# Designing an antibody against a bacterial Dabb family protein

A bulky tryptophan on a helix marks this site on a bacterial Dabb family protein, a surface otherwise rich in charged side chains. The binder is an antibody Fv. Every structure and effect on binding here is a model's prediction, presumably a reasonable guess, and none has been measured.

Target sequence: MIRHVIMLKLHEFADGCDKQTNARRVKEMMEAMRGNVAGLHSFEVGINQLDGPQAFDVVLISTLESWEALEAYRVHPLHLEVVELLKKVRSDRVVVDWEIAAT

Starting design: VH: QVQLQESGPGLVKPSETLSLTCTVSGGSISRYYWSWIRQPPGKGLEWIGYIFGRRVTNYNPSLKSRVTISVDTSKKQFSLKLSSVTAADTAVYYCARLYKDDFDATIDIWGQGTMVTVSS VL: QSALTQPASVSGSPGQSITISCTGTSSDVGSSFDVSWYQQHPGKAPKFMIYDNKKRASGVSNRFSGSKSGNTASLTISGLQAEDEADYYCSSPDSSNSIAFGGGTKLTVL

A model of the two together, with the target as the first chain:
């Protein structure tokens, strides 16, 4: 199985909304993928609650059944809707992907 | 240090299949996007396609009906087959490693390139 | 959904700064995706220079800088040197599973 983690930094104001509103919009769209994407097993979205100069704003922590499932996830219509919002509101991202043991 | 080397025939007859191999040294072939790009003499770069893992492929729509990209993990190689070639397929062919995420597609490692001429 | 547009050529004198533009013809290409830049000397493979609009690849001089505003990405070369004479290509995702290149820009150092 593959653990996919992405952390997002948002603009202070973008797409007509402030950062806090955009973080909630992003989380809501990400949550809509839960149970609706084949090969996506575990799924957690967090909004940062401790501000600071090093803090990012939103995290997705997910598990996909394979590297092939990760690529299928990237092109899935529901994920593409999230990407369209993120093109408008994100200022940065970092990503970590690694293989975890299957149970 | 990852290095890429193209190999294959430099001359291909019209209507035949162009076949190239890229050998990957100094790294793993697994879990990366491997791509082919071509450049006709005096022209710009054209993306042909990529393979991710063993079987996930995406091809340039203008070439899709003629292109096959595949991986041989035991030999640490990936290949290009382009069928039904014409003089328009004469180009330098590069193999490459692609970094891809939701917002970016960057070719961070290029092979040296190999010239393929389509001529009778 | 359109190709990236670059000027066919630019020129400058040693020590000057020059800028090469890369413009998407629709809002979904050049403005929506991150841009990378490649340098190609005659007879050589392209060299990876810039990714994520402005981040330099390892070992690339800080004389090379990238930026993006709206639908236009720019590569700026400051302190122009003779070895900077080359072709320069921009690239971005065309969709989530395809890639576009600009037509290329020939830089001449006079």
């Amino acid at each position: 199985m593959i653990r996919h983690v992405i952390m997002l930094k948002l603009h202070e104001f973008a797409d007509g909304c402030d950062k806090q509103t955009n973080a909630r919009r992003v989380k809501e769209m990400m949550e809509a993928m839960r149970g609706n994407v084949a090969g996506l097993h575990s799924f957690e979205v967090g909004i940062n609650q401790l501000d600071g100069p090093q803090a990012f704003d939103v995290v997705l922590i997910s598990t996909l059944e394979s590297w092939e499932a990760l690529e299928a996830y990237r092109v899935h219509p529901l994920h593409l809707e999230v990407v369209e919002l993120l093109k408008k509101v994100r200022s940065d991202r970092v990503v970590v992907d690694w293989e975890i043991a299957a149970t | 240090q990852v290095q890429l080397q193209e190999s294959g025939p430099g001359l291909v007859k019209p209507s035949e299949t162009l076949s190239l191999t890229c050998t990957v040294s100094g790294g793993s072939i697994s879990r990366y996007y491997w791509s082919w790009i071509r450049q006709p003499p005096g022209k710009g770069l054209e993306w042909i396609g990529y393979i991710f893992g063993r079987r996930v492929t995406n091809y340039n729509p203008s070439l899709k009906s003629r292109v096959t990209i595949s991986v041989d993990t035991s030999k640490k190689q990936f290949s290009l087959k382009l069928s039904s070639v014409t003089a328009a397929d004469t180009a330098v062919y590069y193999c490459a490693r692609l970094y891809k995420d939701d917002f970016d597609a960057t070719i961070d490692i290029w092979g040296q390139g190999t010239m393929v001429t389509v001529s009778s | 959904q359109s190709a990236l547009t670059q000027p066919a050529s630019v020129s400058g004198s040693p020590g000057q700064s020059i800028t090469i533009s890369c413009t998407g013809t629709s809002s979904d290409v050049g403005s929506s995706f991150d841009v990378s830049w490649y340098q190609q000397h005659p007879g050589k493979a392209p060299k990876f220079m810039i990714y994520d609009n402005k981040k330099r690849a390892s070992g690339v001089s800080n004389r090379f800088s990238g930026s993006k505003s709206g639908n236009t990405a720019s590569l700026t070369i400051s302190g122009l040197q003779a070895e900077d004479e080359a072709d320069y290509y921009c690239s971005s995702p065309d969709s989530s599973n395809s890639i576009a290149f600009g037509g290329g820009t020939k830089l001449t150092v006079l």

Numbering runs sequentially along each chain. Binder residues are marked VH or VL, and unmarked residues belong to the target. Each trial edits the template, meaning the best design so far.

At the start, VH covers the tryptophan, W67, and nearby E71. Its CDR3 reaches H79, V83 and R93, while VL faces K87, R90 and R93.

## VH CDR3 beside R93

Q: How does VH D101E/VL K55I, in VH CDR3 and VL CDR2, compare with the start?

A: It is strongly disfavored by the calculation. VH D101 forms a salt bridge with R93, and VL K55 only grazes D92. The edited Fv cannot be placed reliably, so its contacts are unknown. Glutamate keeps the charge but lengthens the side chain, while isoleucine removes a charge; either could be responsible.

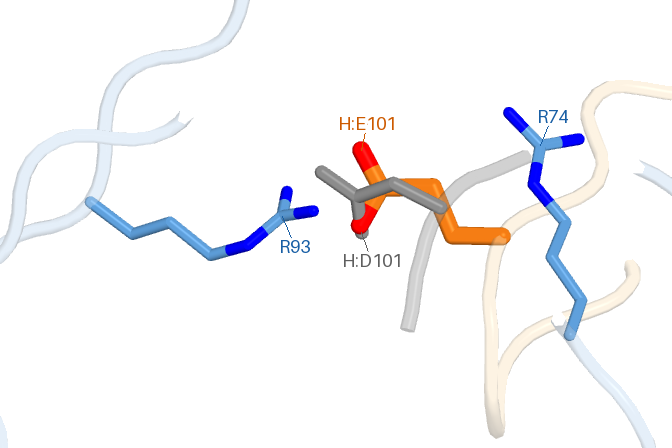
VH D101E near target R74 and R93, with the old side chain gray, the new one orange and target residues blue. Throughout, dashed lines are the polar contacts of just the one model drawn; a bond that most other predictions lack is treated as absent in the text.

Q: What does VH D101W do?

A: It is expected to reduce affinity. Tryptophan packs against H4, I6 and R93 but gives up the salt bridge to R93. The added surface apparently does not repay the loss of a short acidic partner for that arginine, and VH D101 stays.

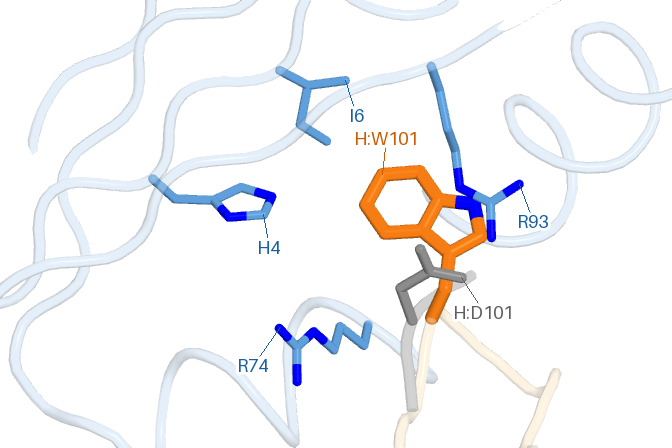
VH D101W with target H4, I6, R74 and R93.

## VH CDR2 and VL CDR1

Q: What follows from VH R54K/VL F33M, one edit in each loop?

A: Predicted affinity is essentially unchanged, and the template stands. Neither basic residue at VH 54 holds a lasting contact with the target. Methionine at VL 33 rests against K87 as phenylalanine does, suggesting that this contact needs no ring.

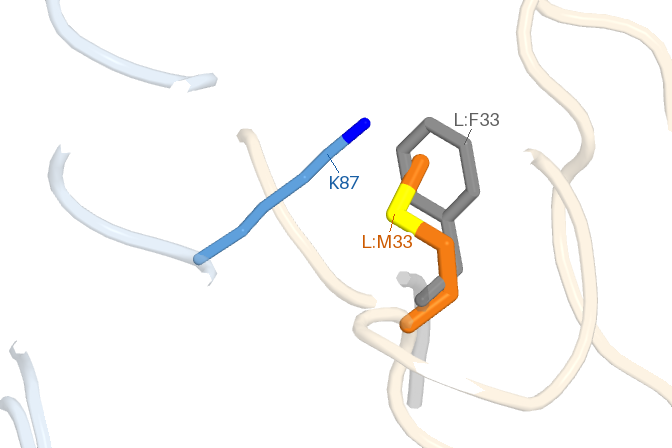
VL F33M beside target K87.

Q: How does VH V56D fare?

A: The calculation has no real preference, so valine is kept. It lies against E68 and E71, whereas aspartate only brushes E71. Elsewhere, VL S32 gains a hydrogen bond to the K87 backbone, which might offset the lost packing.

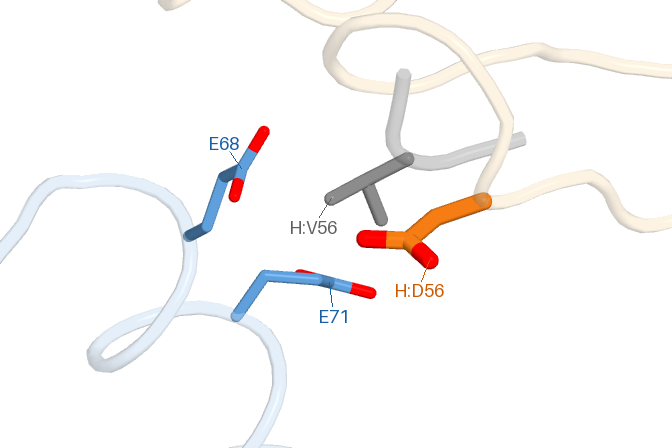
VH V56D with target E68 and E71.

Q: What is the effect of VL F33W?

A: Little change in affinity is expected. The larger ring leans on K87 just as the old one does. With the methionine result, this suggests that several large nonpolar side chains serve equally well. Phenylalanine remains.

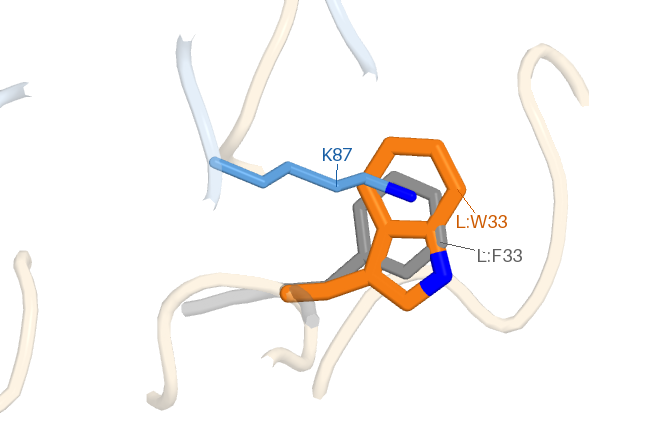
VL F33W beside target K87.

Q: What happens with VH G53R?

A: It is expected to enhance affinity greatly, and it becomes the template. Glycine has only a glancing contact with E68. Arginine packs against W67 and forms a salt bridge with E99. Its long stem and flat, charged tip plausibly suit an aromatic ring with an acid nearby.

The surroundings shift too. VH V56 gains packing on W67 as VH R31 loses it, and VH Y50 replaces VH Y33 in packing on E71. VH D102 stops packing on V83, and VH K100 comes near the similarly charged R74.

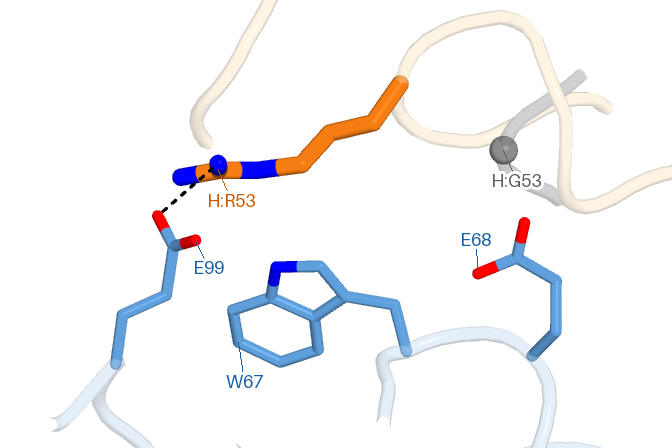
VH G53R with target W67, E68 and E99.

## The helix from H79 to K87 and its neighbors

Q: Where does VL S31A, in CDR1, leave the design?

A: About level in the calculation, so it is not adopted. Serine skims E84 and K87, and alanine skims only K87. The hydroxyl seems to contribute little.

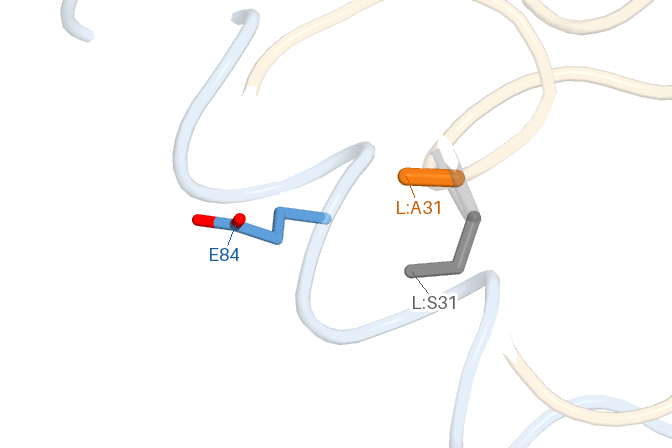
VL S31A near target E84.

Q: What comes of VH D104E, in CDR3?

A: Predicted affinity hardly moves, and aspartate stays. The longer glutamate turns a marginal contact with R93 into a salt bridge, but VL D34 loses one with K87. The changes may cancel, or R93 may already have enough acidic partners.

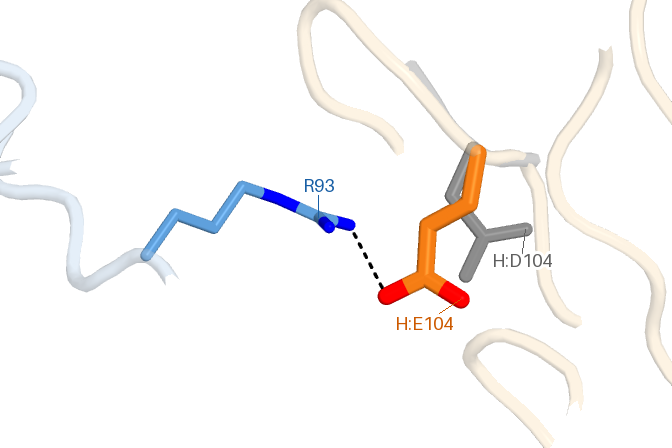
VH D104E beside target R93.

Q: How does the calculation treat VH D102L, in the same loop?

A: It strongly disfavors the edit, and the template is unchanged. VH D102 hydrogen-bonds to H4 and H79, forms a salt bridge with R74, and packs on I6, R74 and H79. Leucine only packs, against H79, V83 and R93.

VH F103 also loses L86, VL S32 its hydrogen bond to E84, and VL D34 its salt bridge with R90. New packing by VL S32 on V83 and VL N97 on E71 does not compensate. The carboxylate probably anchors the loop among the histidines and R74.

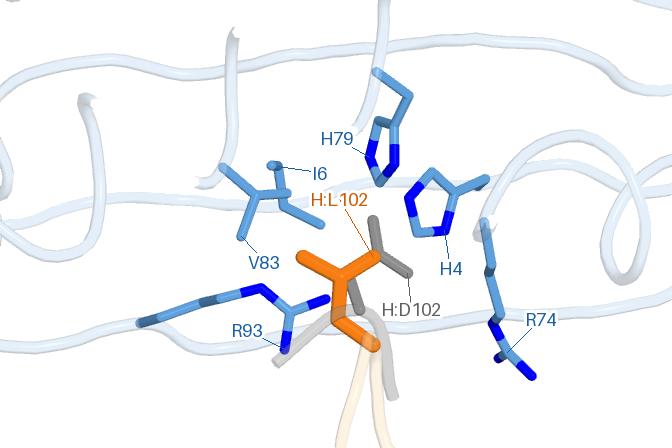
VH D102L with target H4, I6, R74, H79, V83 and R93.

Q: What is the result of VL N53D/N97M, in CDR2 and CDR3?

A: The pair is favored by the calculation and joins VH G53R in the template. VL N53 has no stable contact, whereas aspartate forms a salt bridge with K87. At VL 97 both residues pack on V75, though methionine is the more natural match for a nonpolar valine. VL S32 loses its hydrogen bond to E84. Either edit, or both, could account for the gain.

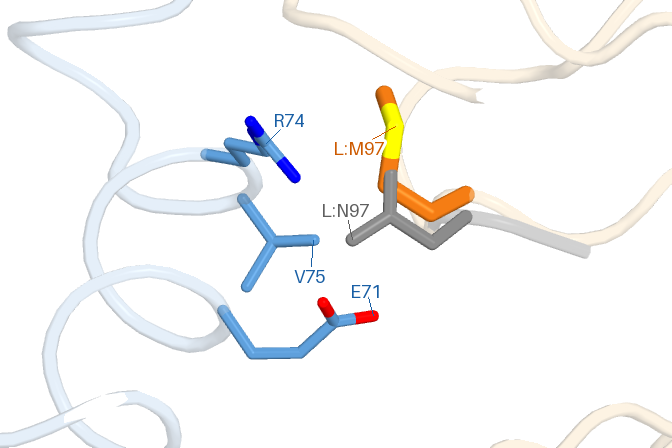
VL N97M with target E71, R74 and V75.

Q: What does VL G30L, in CDR1, do to the new template?

A: It leaves expected affinity about the same and is dropped. Glycine makes no consistent contact, and leucine just reaches K87. The position is probably too peripheral for bulk to matter.

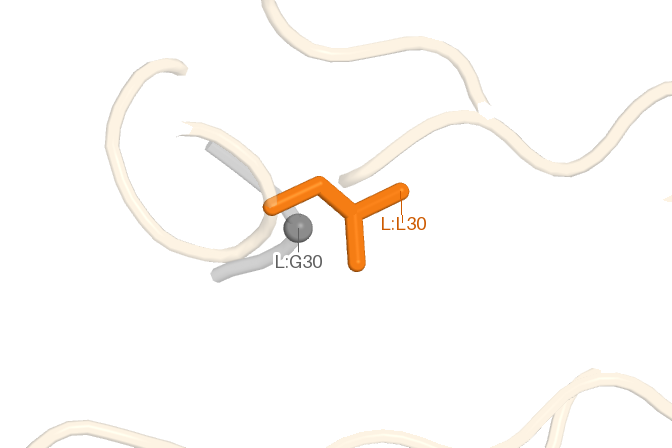
VL G30L, with no target residue close enough to be drawn.

Q: And VL S32L, two residues along?

A: The calculation rates it level with the template, which keeps serine. Light contacts with V83, E84 and K87 give way to packing on E84. A nonpolar side chain may have little to gain against a glutamate.

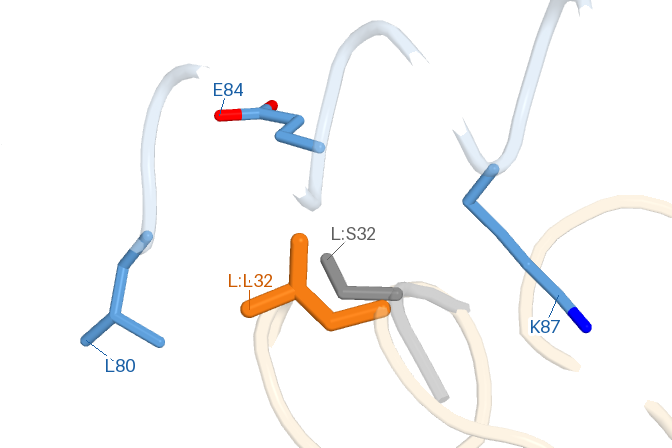
VL S32L with target L80, E84 and K87.

Q: How about VL S32F?

A: It is neither favored nor disfavored, and serine stays. Phenylalanine exchanges the same faint contacts for packing on E84, so a ring appears to offer no more than leucine does.

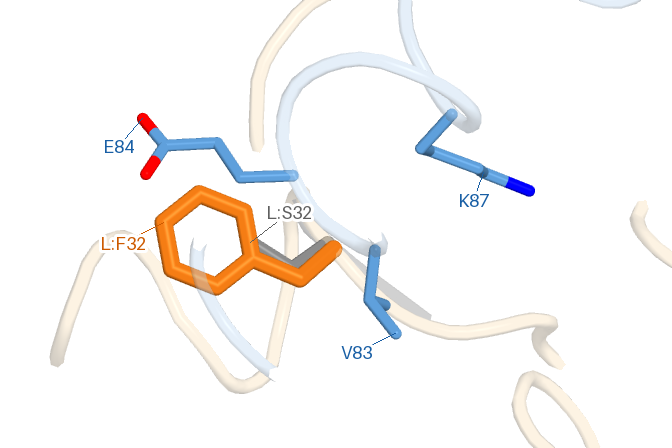
VL S32F with target V83, E84 and K87.

## Around E68, E71, R74 and E84

Q: What does VH V56I/VL S31K bring?

A: No clear change in predicted affinity, so neither edit is retained. Isoleucine covers W67, E68 and E71 just as valine does, and lysine, like serine, only grazes K87. Packing on E71 passes from VH Y50 to VH Y33, and framework residue VL K68 now packs on K87. The contacts seem rearranged without being improved.

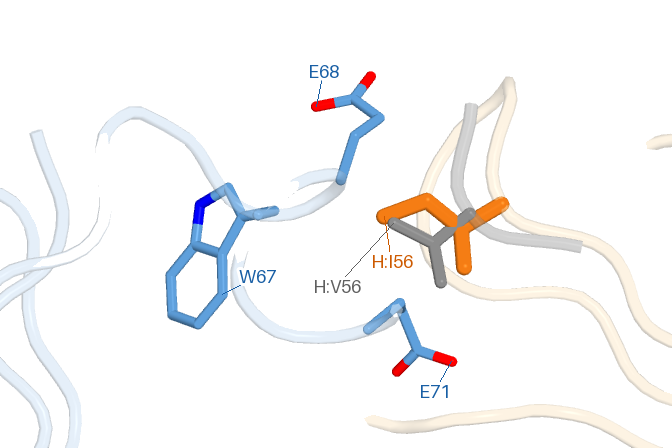
VH V56I with target W67, E68 and E71.

Q: How is VH R55N, in CDR2, judged?

A: The calculation is indifferent, and arginine remains. Arginine packs on E68, while asparagine hydrogen-bonds to it. A positive charge appears unnecessary here, despite the acidic neighbor.

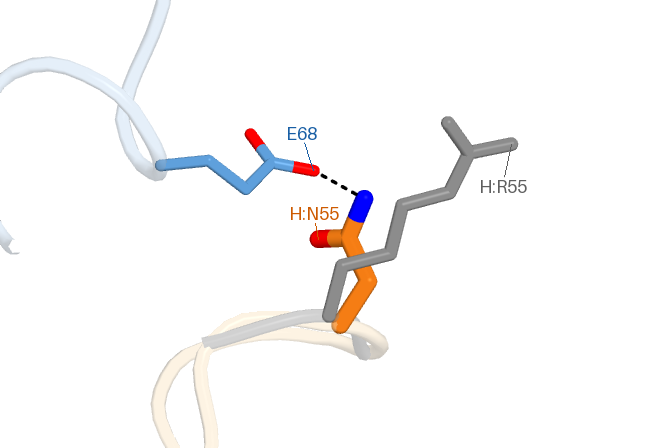
VH R55N beside target E68.

Q: What happens with VH D102H/VL S95T, one edit in each CDR3?

A: The pair is expected to reduce affinity and is set aside. Histidine hydrogen-bonds to H4 and R74 and packs on H4, Y73, R74 and H79, but lacks the aspartate's salt bridge to R74 and hydrogen bond to H79. Threonine packs on L80 as serine does. VL S32 gains packing on K87 and a hydrogen bond to the E84 backbone.

Given the leucine result, losing the VH 102 carboxylate is the likelier cause, although the edits are not tested separately.

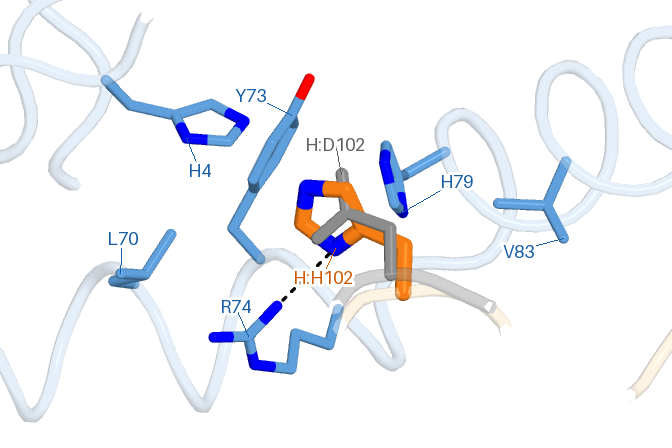
VH D102H with target H4, L70, Y73, R74, H79 and V83.

Q: What is predicted for VL S32D?

A: Affinity is expected to stay much the same, and the template holds. In place of serine's light contacts, aspartate packs on E84, bringing two negative charges together. The contacts do not explain the absence of a penalty, but this position tolerates every replacement tried.

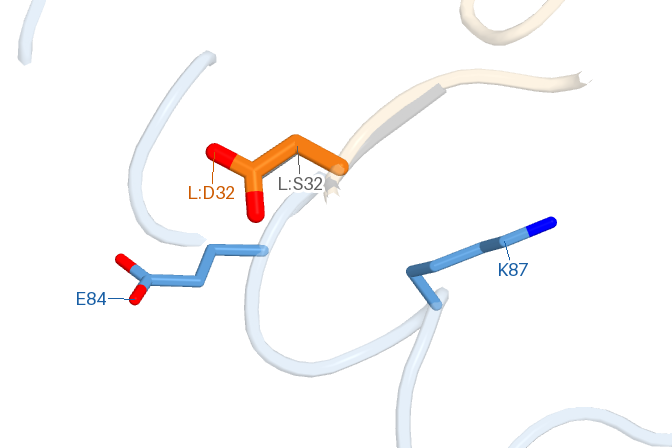
VL S32D with target E84 and K87.

Q: How does VH Y33R/D104E, in CDR1 and CDR3, turn out?

A: A large drop in affinity is predicted, and neither edit is kept. VH Y33 hydrogen-bonds to both E71 and R74. Arginine forms a salt bridge with E71 but sets a positive charge beside R74, while VH E104 again pairs with R93. VH D102 loses its hydrogen bond to H4, VL D52 loses its salt bridge with R90, and VH K100 is no longer close to R74.

VH D104E alone is neutral on an earlier template, which points to VH Y33R. An uncharged hydroxyl can serve both an acid and a base, whereas arginine probably repels the base.

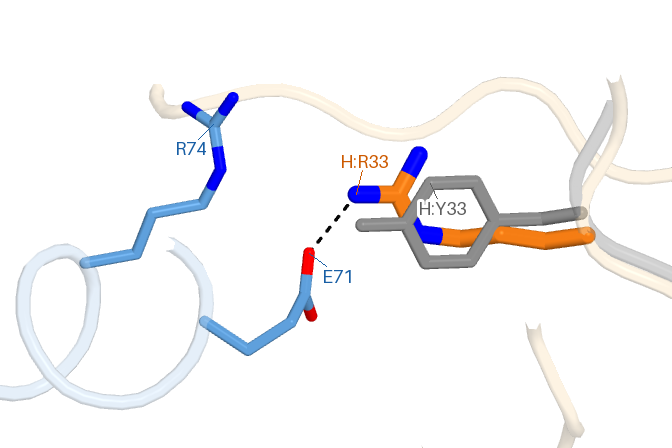
VH Y33R with target E71 and R74.

## What this target wants from a binder

The best design carries VH G53R and VL N53D/N97M, and the calculation strongly favors it over the start.

Final design: VH: QVQLQESGPGLVKPSETLSLTCTVSGGSISRYYWSWIRQPPGKGLEWIGYIFRRRVTNYNPSLKSRVTISVDTSKKQFSLKLSSVTAADTAVYYCARLYKDDFDATIDIWGQGTMVTVSS VL: QSALTQPASVSGSPGQSITISCTGTSSDVGSSFDVSWYQQHPGKAPKFMIYDDKKRASGVSNRFSGSKSGNTASLTISGLQAEDEADYYCSSPDSSMSIAFGGGTKLTVL

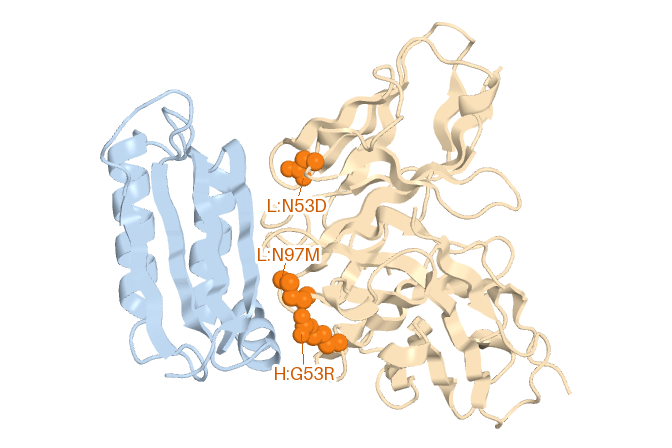
The final complex, with the target pale blue, the binder pale orange and side chains that differ from the start as orange spheres.

The predictions favor arginine at VH 53, lying against W67 and pairing with E99. They favor keeping aspartate at VH 101 for R93 and at VH 102 for H4, R74 and H79. Tyrosine at VH 33 appears to suit the opposite charges of E71 and R74.

The basic patch of K87, R90 and R93 is met by acids at VL 34, 52 and 53, and VL M97 covers V75; the predicted gain from VL D53 and M97 belongs to them as a pair. VH F103 packs on V83, L86, R90 and R93 in the model, though no trial tests it.

The calculation argues against replacing the VH 101 and 102 aspartates with larger or nonpolar residues, and probably against arginine at VH 33, beside R74. The edits tried at VL 30 to 33 and VH 54 to 56 make little predicted difference, even when they add a contact.